Interviewer: How does an antibody grip a surface where acidic side chains and exposed backbone, both content in water, lie beside hydrophobic patches? That is the problem posed by this bacterial HicB family protein.

The target sequence: MTEVTLTTIYEEAEEGGYIGYVAELPGANTQGETLEDVRQNLTEAIQLILEANREEFERQYSPSAKVTREQLILRAA

The starting Fv: VH: QVQLVQSGAEVKKPGASVKVSCKAFGYTFTYHQIHWVRQAPGQGLEWVGWIYPESGRTRYAQKFQGRVTMTRDTSISTAYMELSRLRSDDTAVYYCARDNHALNNAFDSWGQGTMVTVSS VL: DIQMTQSPSSVSASVGDRVTIACQASQYTRSYPNWYQQRPGKAPQLLIYAGFVLQSGVPSRFSGSGSGTDFTLTINSLQPEDFATYYCQQNDDFRYTFGGGTKLEIK

Modelled complex:
């Protein structure tokens, strides 16, 4: 079974500090002074982006026909 | 509750300096950058720079290099911005704001603003 | 520095209208923009961060979208309290740039 993972990118800024972002998840970004802080901040940013997408779906969701709803454990939606 | 409270309005002559303070409440002051943003009357927002309170490290917009100094006193959770060699086009409201690293470094709390008027 | 070109500079609309405000970065950035609302005589307030995400307490009639260098803020069914000035903001490499602002006025 193939594990689904996210690719986190950490770049050292020229004048110091770190920029963190996720290749697969646009909008999950942070900037901070140390790599350790950016790592933690990026994890929180990922969680917030995924929750925002879920909330937007629930806001628009209005089933008018038979619906099957499942959870798939792949570390994605 | 997070709150930033700024010092009062200032009236200055051209060539003088002004120092604006920003006292932080309701969070750990050293864990968030403090930004300064100004707004001339009837104009848009202009980023001036930031300070990391823990280290004291700063970064300034190129336009203000050489005229602005940002400092802090962590013992009283207060950030400062000093602008020197004032001229009439420095007349603006100066805001401090806290960024939040988990919210894309957005400014999630703002001070009330400090009006700085430069006139002869 | 990355420029943020915001359009229109002003818009006149009625309560109940839909308004779209555009913001264009002069080059690709790693982060999506943040959006702020400023009511007359008040400090700006965070409205949307990371291009899409509503700040806590922001009504669902606000939304953000876009990708690449082109981003939009949409307000559905305008309310009286929405008449304000809106700013986009980019950050990249610890430097911050605001768009020029869009003043939303009652028609």
């Amino acid at each position: 079974m193939t594990e689904v993972t996210l690719t986190t990118i950490y770049e050292e800024a020229e004048e110091g500090g770190y920029i963190g972002y996720v290749a697969e998840l646009p909008g999950a970004n942070t900037q901070g002074e140390t790599l350790e802080d950016v790592r933690q901040n990026l994890t929180e940013a990922i969680q917030l982006i995924l929750e925002a997408n879920r909330e937007e779906f629930e806001r628009q969701y209005s089933p008018s026909a038979k619906v099957t709803r499942e959870q798939l454990i792949l570390r994605a939606a | 509750q997070v709150q930033l409270v700024q010092s009062g309005a200032e009236v200055k002559k051209p060539g003088a300096s002004v120092k604006v303070s920003c006292k932080a409440f309701g969070y750990t002051f050293t864990y968030h950058q403090i930004h300064w943003v100004r707004q001339a009357p009837g104009q848009g927002l202009e980023w001036v720079g930031w300070i990391y309170p823990e280290s004291g490290r700063t970064r300034y917009a190129q336009k203000f290099q050489g005229r602005v100094t940002m400092t802090r006193d962590t013992s009283i959770s207060t950030a400062y911005m000093e602008l020197s060699r004032l001229r009439s086009d420095d007349t603006a409201v100066y805001y401090c704001a806290r960024d939040n690293h988990a919210l894309n470094n957005a400014f999630d709390s703002w001070g009330q603003g400090t009006m700085v008027t430069v006139s002869s | 520095d990355i420029q943020m070109t915001q359009s229109p500079s002003s818009v006149s609309a009625s309560v109940g209208d839909r308004v779209t405000i555009a913001c264009q970065a002069s080059q690709y950035t790693r982060s999506y923009p943040n959006w702020y609302q400023q009511r007359p005589g008040k400090a700006p307030q965070l409205l949307i961060y990371a291009g899409f995400v509503l700040q806590s307490g922001v009504p669902s009639r606000f939304s953000g979208s876009g990708s690449g260098t082109d981003f939009t803020l949409t307000i559905n069914s305008l309310q009286p309290e929405d008449f304000a000035t809106y700013y986009c903001q980019q950050n990249d490499d610890f430097r911050y740039t605001f768009g020029g602002g869009t003043k939303l006025e009652i028609k």

Designer: It has to repay the cost of displacing that water. All structures and outcomes here are computed, not measured. Numbering is sequential along each chain; antibody residues carry VH or VL, and unprefixed residues are the target's. Each round mutates the incumbent, the best design so far, and only an improvement replaces it.

Interviewer: The start has no reliable pose, so its contacts are unknown. What should we expect from VL R30I + VL R95A, in CDR-L1 and CDR-L3?

Designer: Diminished binding is predicted. The pose stays uncertain, so contacts cannot explain it, though losing two positive charges may be costly against an acidic target.

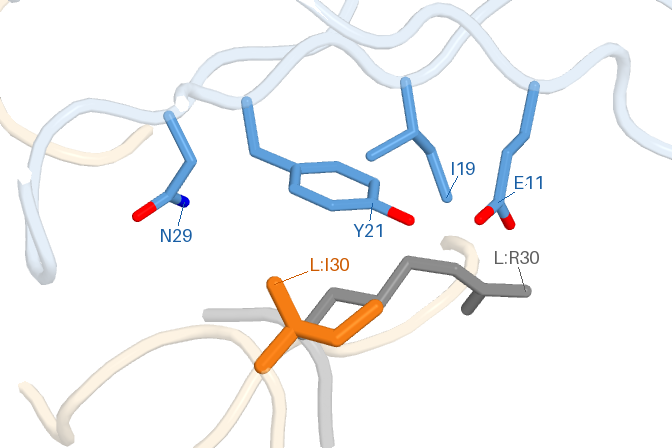
VL R30I near E11, I19, Y21 and N29, with the old side chain gray, the new one orange and target residues blue. In every panel, a dashed line is a polar contact in that particular model; the text follows the consensus of the predictions, so the two can differ.

Interviewer: VL D93, in CDR-L3, also has no known partners. True or false: VL D93N would impair recognition?

Designer: False; predicted recognition stays about steady. Swapping the acid for an amide leaves the pose unresolved, and the incumbent stands.

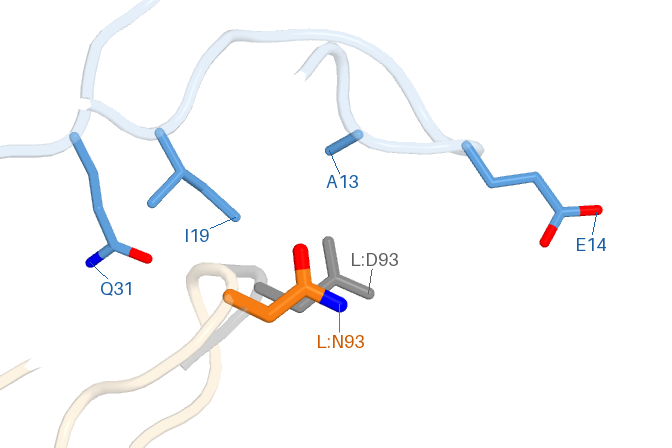
VL D93N near A13, E14, I19 and Q31.

Interviewer: With VH Q33Y, replacing a CDR-H1 glutamine whose contacts are unknown, would the antibody hold on more firmly?

Designer: Yes, more firmly in the predictions, and this becomes the incumbent. A pose emerges, with the tyrosine lying against E33 and hydrogen-bonding to it. A rigid ring with a hydroxyl probably suits this spot by offering both packing surface and a polar partner.

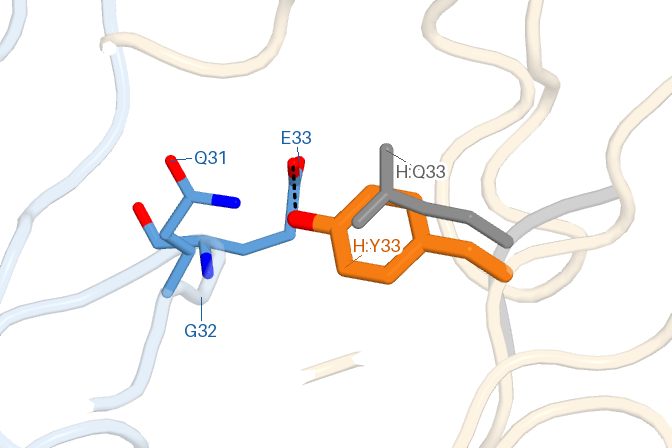
VH Q33Y near Q31, G32 and E33.

Interviewer: VH Y31 in CDR-H1 has no stable contact. In CDR-H2, VH S55 hydrogen-bonds to E33, while VH R59 holds E15 through packing, a salt bridge and a backbone hydrogen bond. What is predicted for VH Y31K + VH S55R + VH R59H?

Designer: Improvement. All three carry forward. VH K31 finds no steady partner, VH R55 forms a salt bridge with E33, and VH H59 keeps only the packing. Elsewhere, VL R30 meets I19 and VL R95 pairs with E14. Better charge matching may contribute, but no single mutation can be credited.

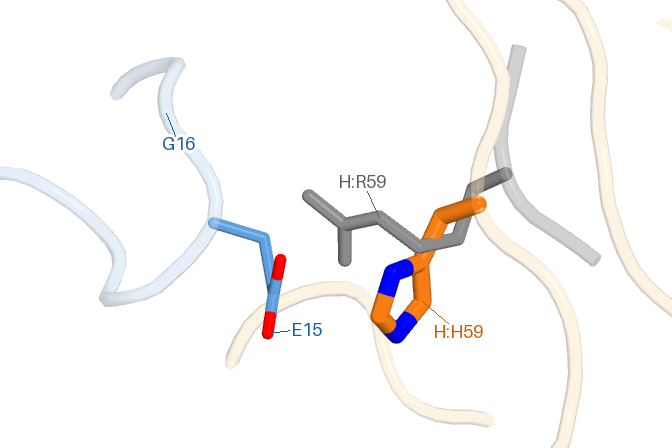
VH R59H near E15 and G16.

Interviewer: VH Y52 in CDR-H2 rests on E33, VH N105 in CDR-H3 contacts Q31 and bonds to its backbone, and framework VL Y49 grazes L48. Would VH Y52N + VH N105H + VL Y49I raise or lower binding?

Designer: Lower it, by prediction. VH N52 adds a hydrogen bond to E33 and VH H105 one to T30, while VL I49 loses touch. However, VH Y33 loses its E33 bonds and G32 packing, which may outweigh those gains.

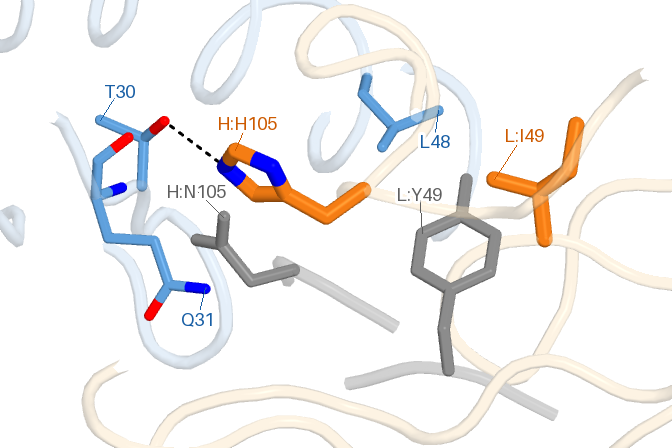
VH N105H + VL Y49I near T30, Q31 and L48.

Interviewer: VH R57 in CDR-H2 bonds to the backbone of E15 and G16 and forms a salt bridge with E33. Is VH R57G + VL Y49E, also replacing the tyrosine beside L48, the better binder?

Designer: No, predicted far worse. The glycine only brushes E33, the glutamate has no stable contact, and VH Y33 and VH Y52 each lose an E33 contact. A looser hold there is a plausible cause, as is the added negative charge.

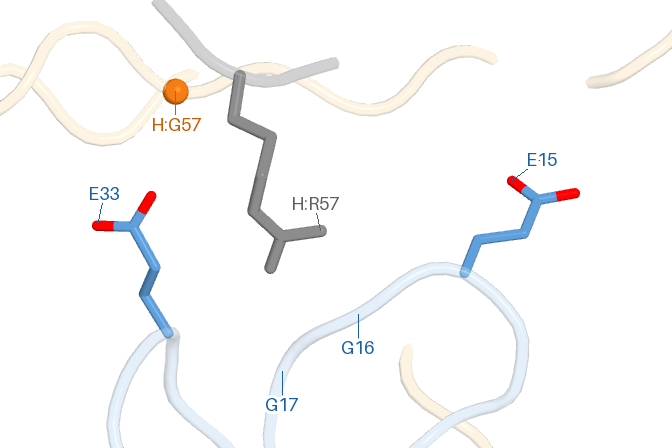
VH R57G near E15, G16, G17 and E33.

Interviewer: VL V53 in CDR-L2 sits against A52. What is the expected outcome of VL V53L?

Designer: Greatly diminished binding is expected. Leucine reaches L48, E51, A52 and E55, yet VH Y33 loses its packing and its bond to the E33 backbone. The longer side chain may shift the whole antibody, trading distant contacts for local ones.

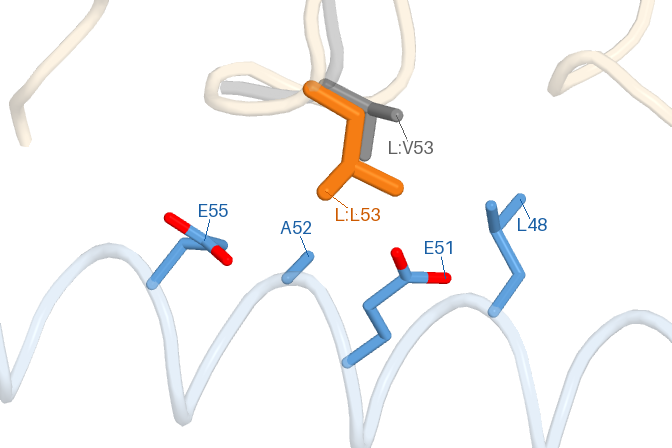
VL V53L near L48, E51, A52 and E55, with the old binder laid onto the new pose.

Interviewer: VH Y33 covers G32 and E33, bonding to the latter's side chain and backbone; VL D92 in CDR-L3 skims Q31. True or false: VH Y33L + VL D92G would impair recognition?

Designer: True; predicted recognition suffers badly, and no reliable pose remains. Leucine cannot replace the tyrosine's hydrogen bonds, a likely cause, although glycine may also loosen CDR-L3.

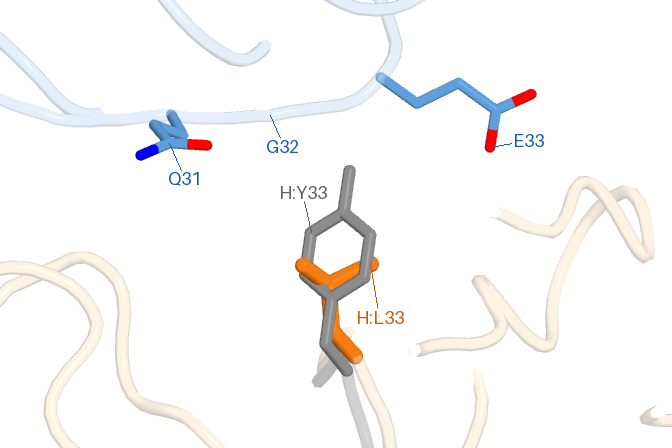
VH Y33L near Q31, G32 and E33.

Interviewer: VH R57 links E15, G16 and E33; VL S31 in CDR-L1 touches N29; VL F52 in CDR-L2 lies on I49 and N53. Would VH R57S + VL S31G + VL F52W hold more firmly?

Designer: No, about as firmly in the model, so the incumbent stays. Serine hydrogen-bonds to E33, glycine just reaches N29, and tryptophan rests on A52 and N53. VH Y33 and VH Y52 lose E33 contacts, but gains such as a salt bridge from VH R55 to D37 may compensate.

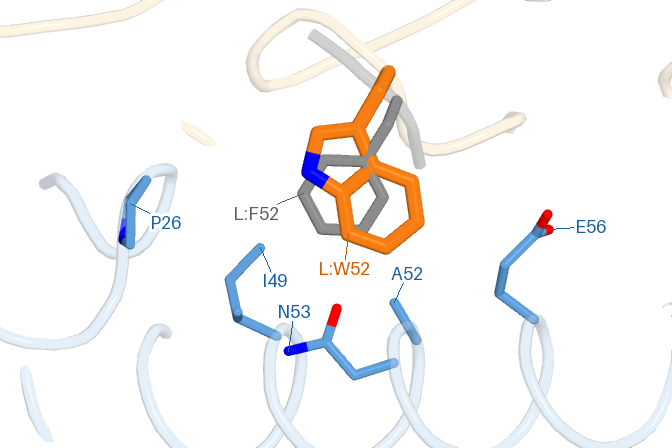
VL F52W near P26, I49, A52, N53 and E56.

Interviewer: VH R55 pairs with E33. VH H101 in CDR-H3 hydrogen-bonds to N41 and E44, and through its backbone to T30. A verdict on the predicted effect of VH R55S + VH H101M?

Designer: Improvement. Both enter the incumbent. The restored serine hydrogen-bonds to E33, while methionine keeps the T30 bond and settles against G32 and N41. VH K31 gains a salt bridge with D37, and VL R30 bonds to Y21, though some packing elsewhere goes. A flexible nonpolar chain may fit better than histidine's ring, but its effect is not isolated.

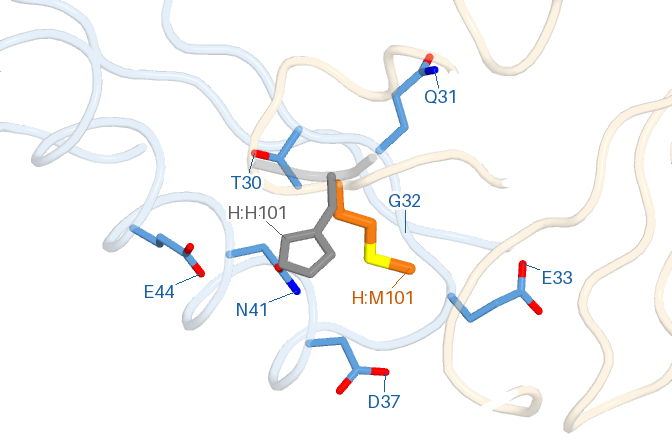
VH H101M near T30, G32, N41 and E44.

Interviewer: VH S55 bonds to E33, VH N105 bonds to the Q31 backbone, and VL D92 lightly touches Q31. Would VH S55H + VH N105Y + VL D92S raise or lower binding?

Designer: Lower it sharply, the predictions say. With no trustworthy pose, contacts offer no explanation; crowding by the two new rings is one possibility.

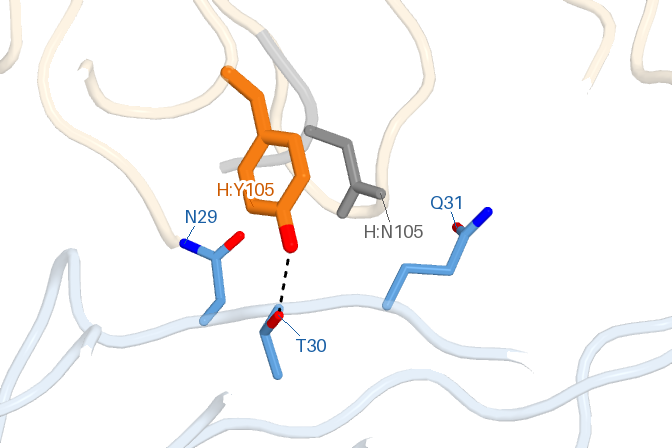
VH N105Y near N29, T30 and Q31.

Interviewer: VH N104 in CDR-H3 makes only glancing contact with G27 and N29. Is VH N104Y the better binder?

Designer: No, predicted much worse. Tyrosine reaches the helical residues N41, A45 and L48, while framework VL S60 parts from R59. The ring may wedge against the helix and disturb the overall fit.

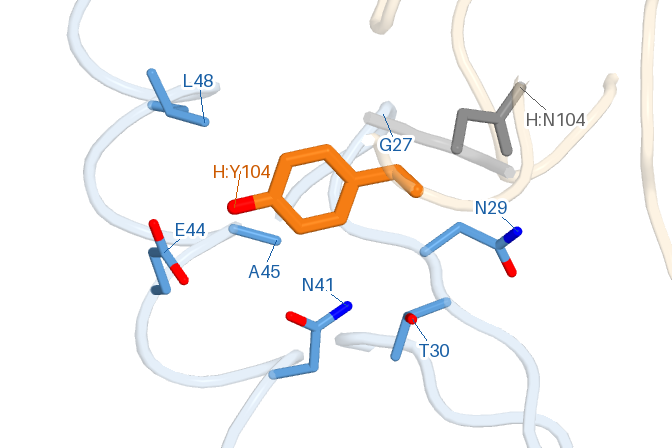
VH N104Y near G27, N29, N41, A45 and L48.

Interviewer: VH A102 in CDR-H3 sits on E44, and VL S31 on N29. What do you expect of VH A102F + VL S31Y?

Designer: Much weaker predicted binding. Phenylalanine contacts N41 and E44, and tyrosine stays on N29, but the VH K31 salt bridge and the VL R30 bond to Y21 disappear. Either ring may need more room than there is.

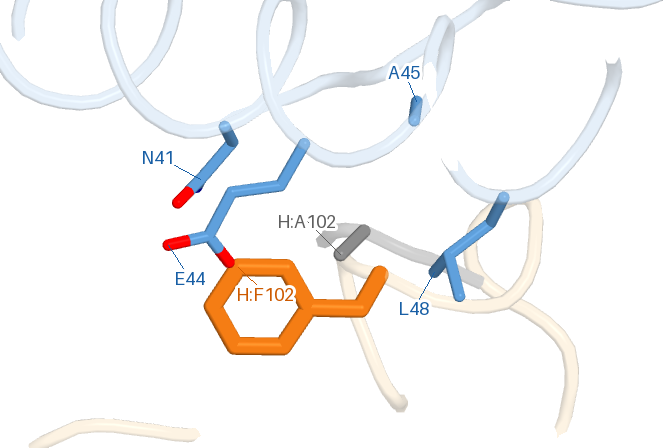
VH A102F near N41, E44, A45 and L48.

Interviewer: VH M101 lies against G32 and N41, and VL Y32 in CDR-L1 against P26 and G27. True or false: VH M101G + VL Y32G would impair recognition?

Designer: True; the computed loss is large. VH G101 makes only a backbone bond to N41, VL G32 has no lasting contact, and its neighbours lose contacts with Y21 and N29. New contacts elsewhere apparently cannot replace the packing of two large side chains.

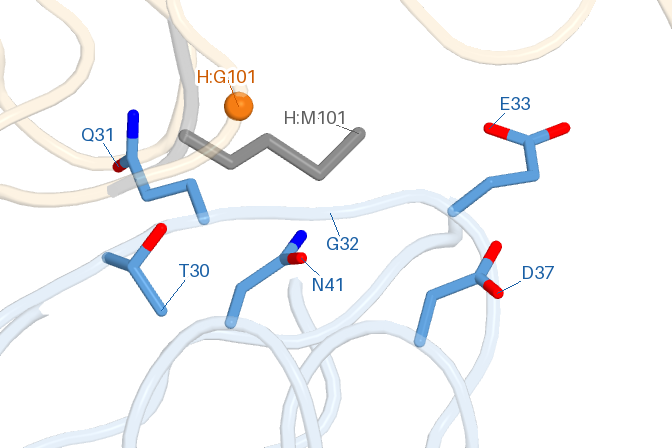
VH M101G near T30, G32 and N41.

Interviewer: With VH A102T alone, replacing that alanine on E44, would the grip be firmer?

Designer: No, it is modelled as less firm, although threonine hydrogen-bonds to N41 and E44 and reaches L48. The contacts do not explain this. Perhaps accommodating a branched, polar side chain costs more than those bonds return.

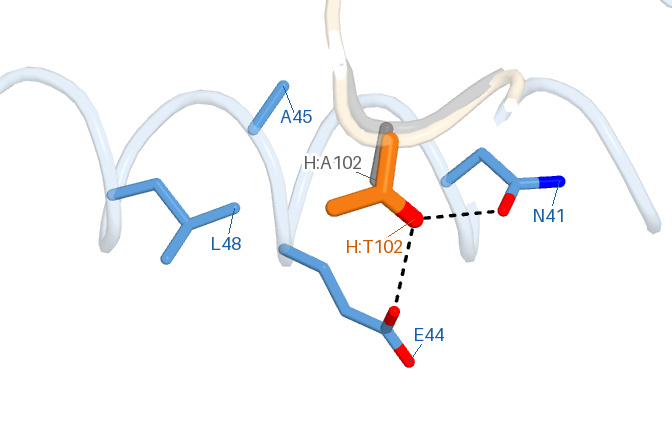
VH A102T near N41, E44, A45 and L48.

Interviewer: VL R30 forms a salt bridge with E11 and bonds to Y21, VL S31 touches N29, and VL Y96 in CDR-L3 bonds to Q31. Your prediction for VL R30L + VL S31L + VL Y96D?

Designer: Decline. It is a steep one. VL L30 merely brushes G27 and N29, VL L31 stays on N29, and VL D96 has no steady partner. Lost polar contacts and added negative charge may both matter.

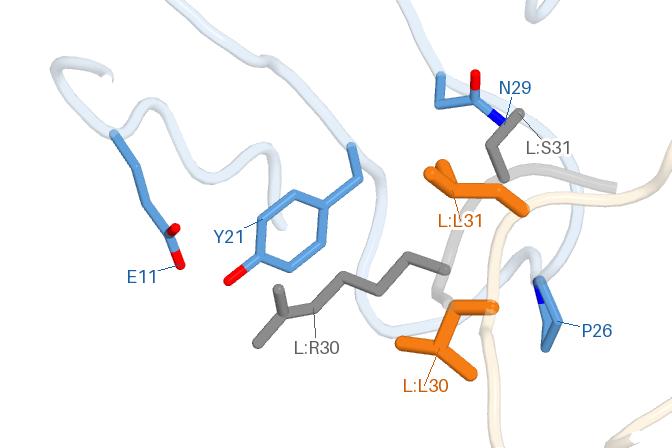
VL R30L + VL S31L near E11, Y21, P26 and N29.

Interviewer: Which design is best overall?

Designer: The incumbent from round ten, which differs from the start by VH Y31K + VH Q33Y + VH R59H + VH H101M. Its predicted binding is far better, with moderate confidence in the interface.

Its sequence: VH: QVQLVQSGAEVKKPGASVKVSCKAFGYTFTKHYIHWVRQAPGQGLEWVGWIYPESGRTHYAQKFQGRVTMTRDTSISTAYMELSRLRSDDTAVYYCARDNMALNNAFDSWGQGTMVTVSS VL: DIQMTQSPSSVSASVGDRVTIACQASQYTRSYPNWYQQRPGKAPQLLIYAGFVLQSGVPSRFSGSGSGTDFTLTINSLQPEDFATYYCQQNDDFRYTFGGGTKLEIK

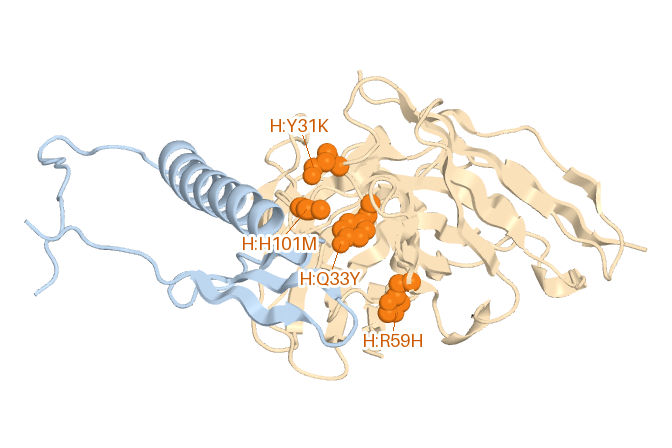
The final complex, with the target pale blue, the binder pale orange and side chains that differ from the start as orange spheres.

Interviewer: So what does this target want from a binder?

Designer: The predictions favor a hold on the stretch from T30 to E33. Tyrosine at VH 33 has the clearest support, offering a ring and hydrogen bonds. VH Y52, VH S55 and VH R57 also surround E33, although serine at VH 57 is tolerated in one combination. Q31 takes hydrogen bonds from VH N105, VL N91 and VL Y96, while the unvaried VL F94 packs across the strands.

Around that core, they favor positive side chains at VH 31 and VL 30, facing D37 and E11, and packing from VH M101 and VL Y32, though this evidence comes from combined mutations. Near the helix they favor compact residues: VH A102, VH N104 and VL V53. They disfavor enlarging those three, and generally disfavor giving up the hold on E33 for extra contacts elsewhere.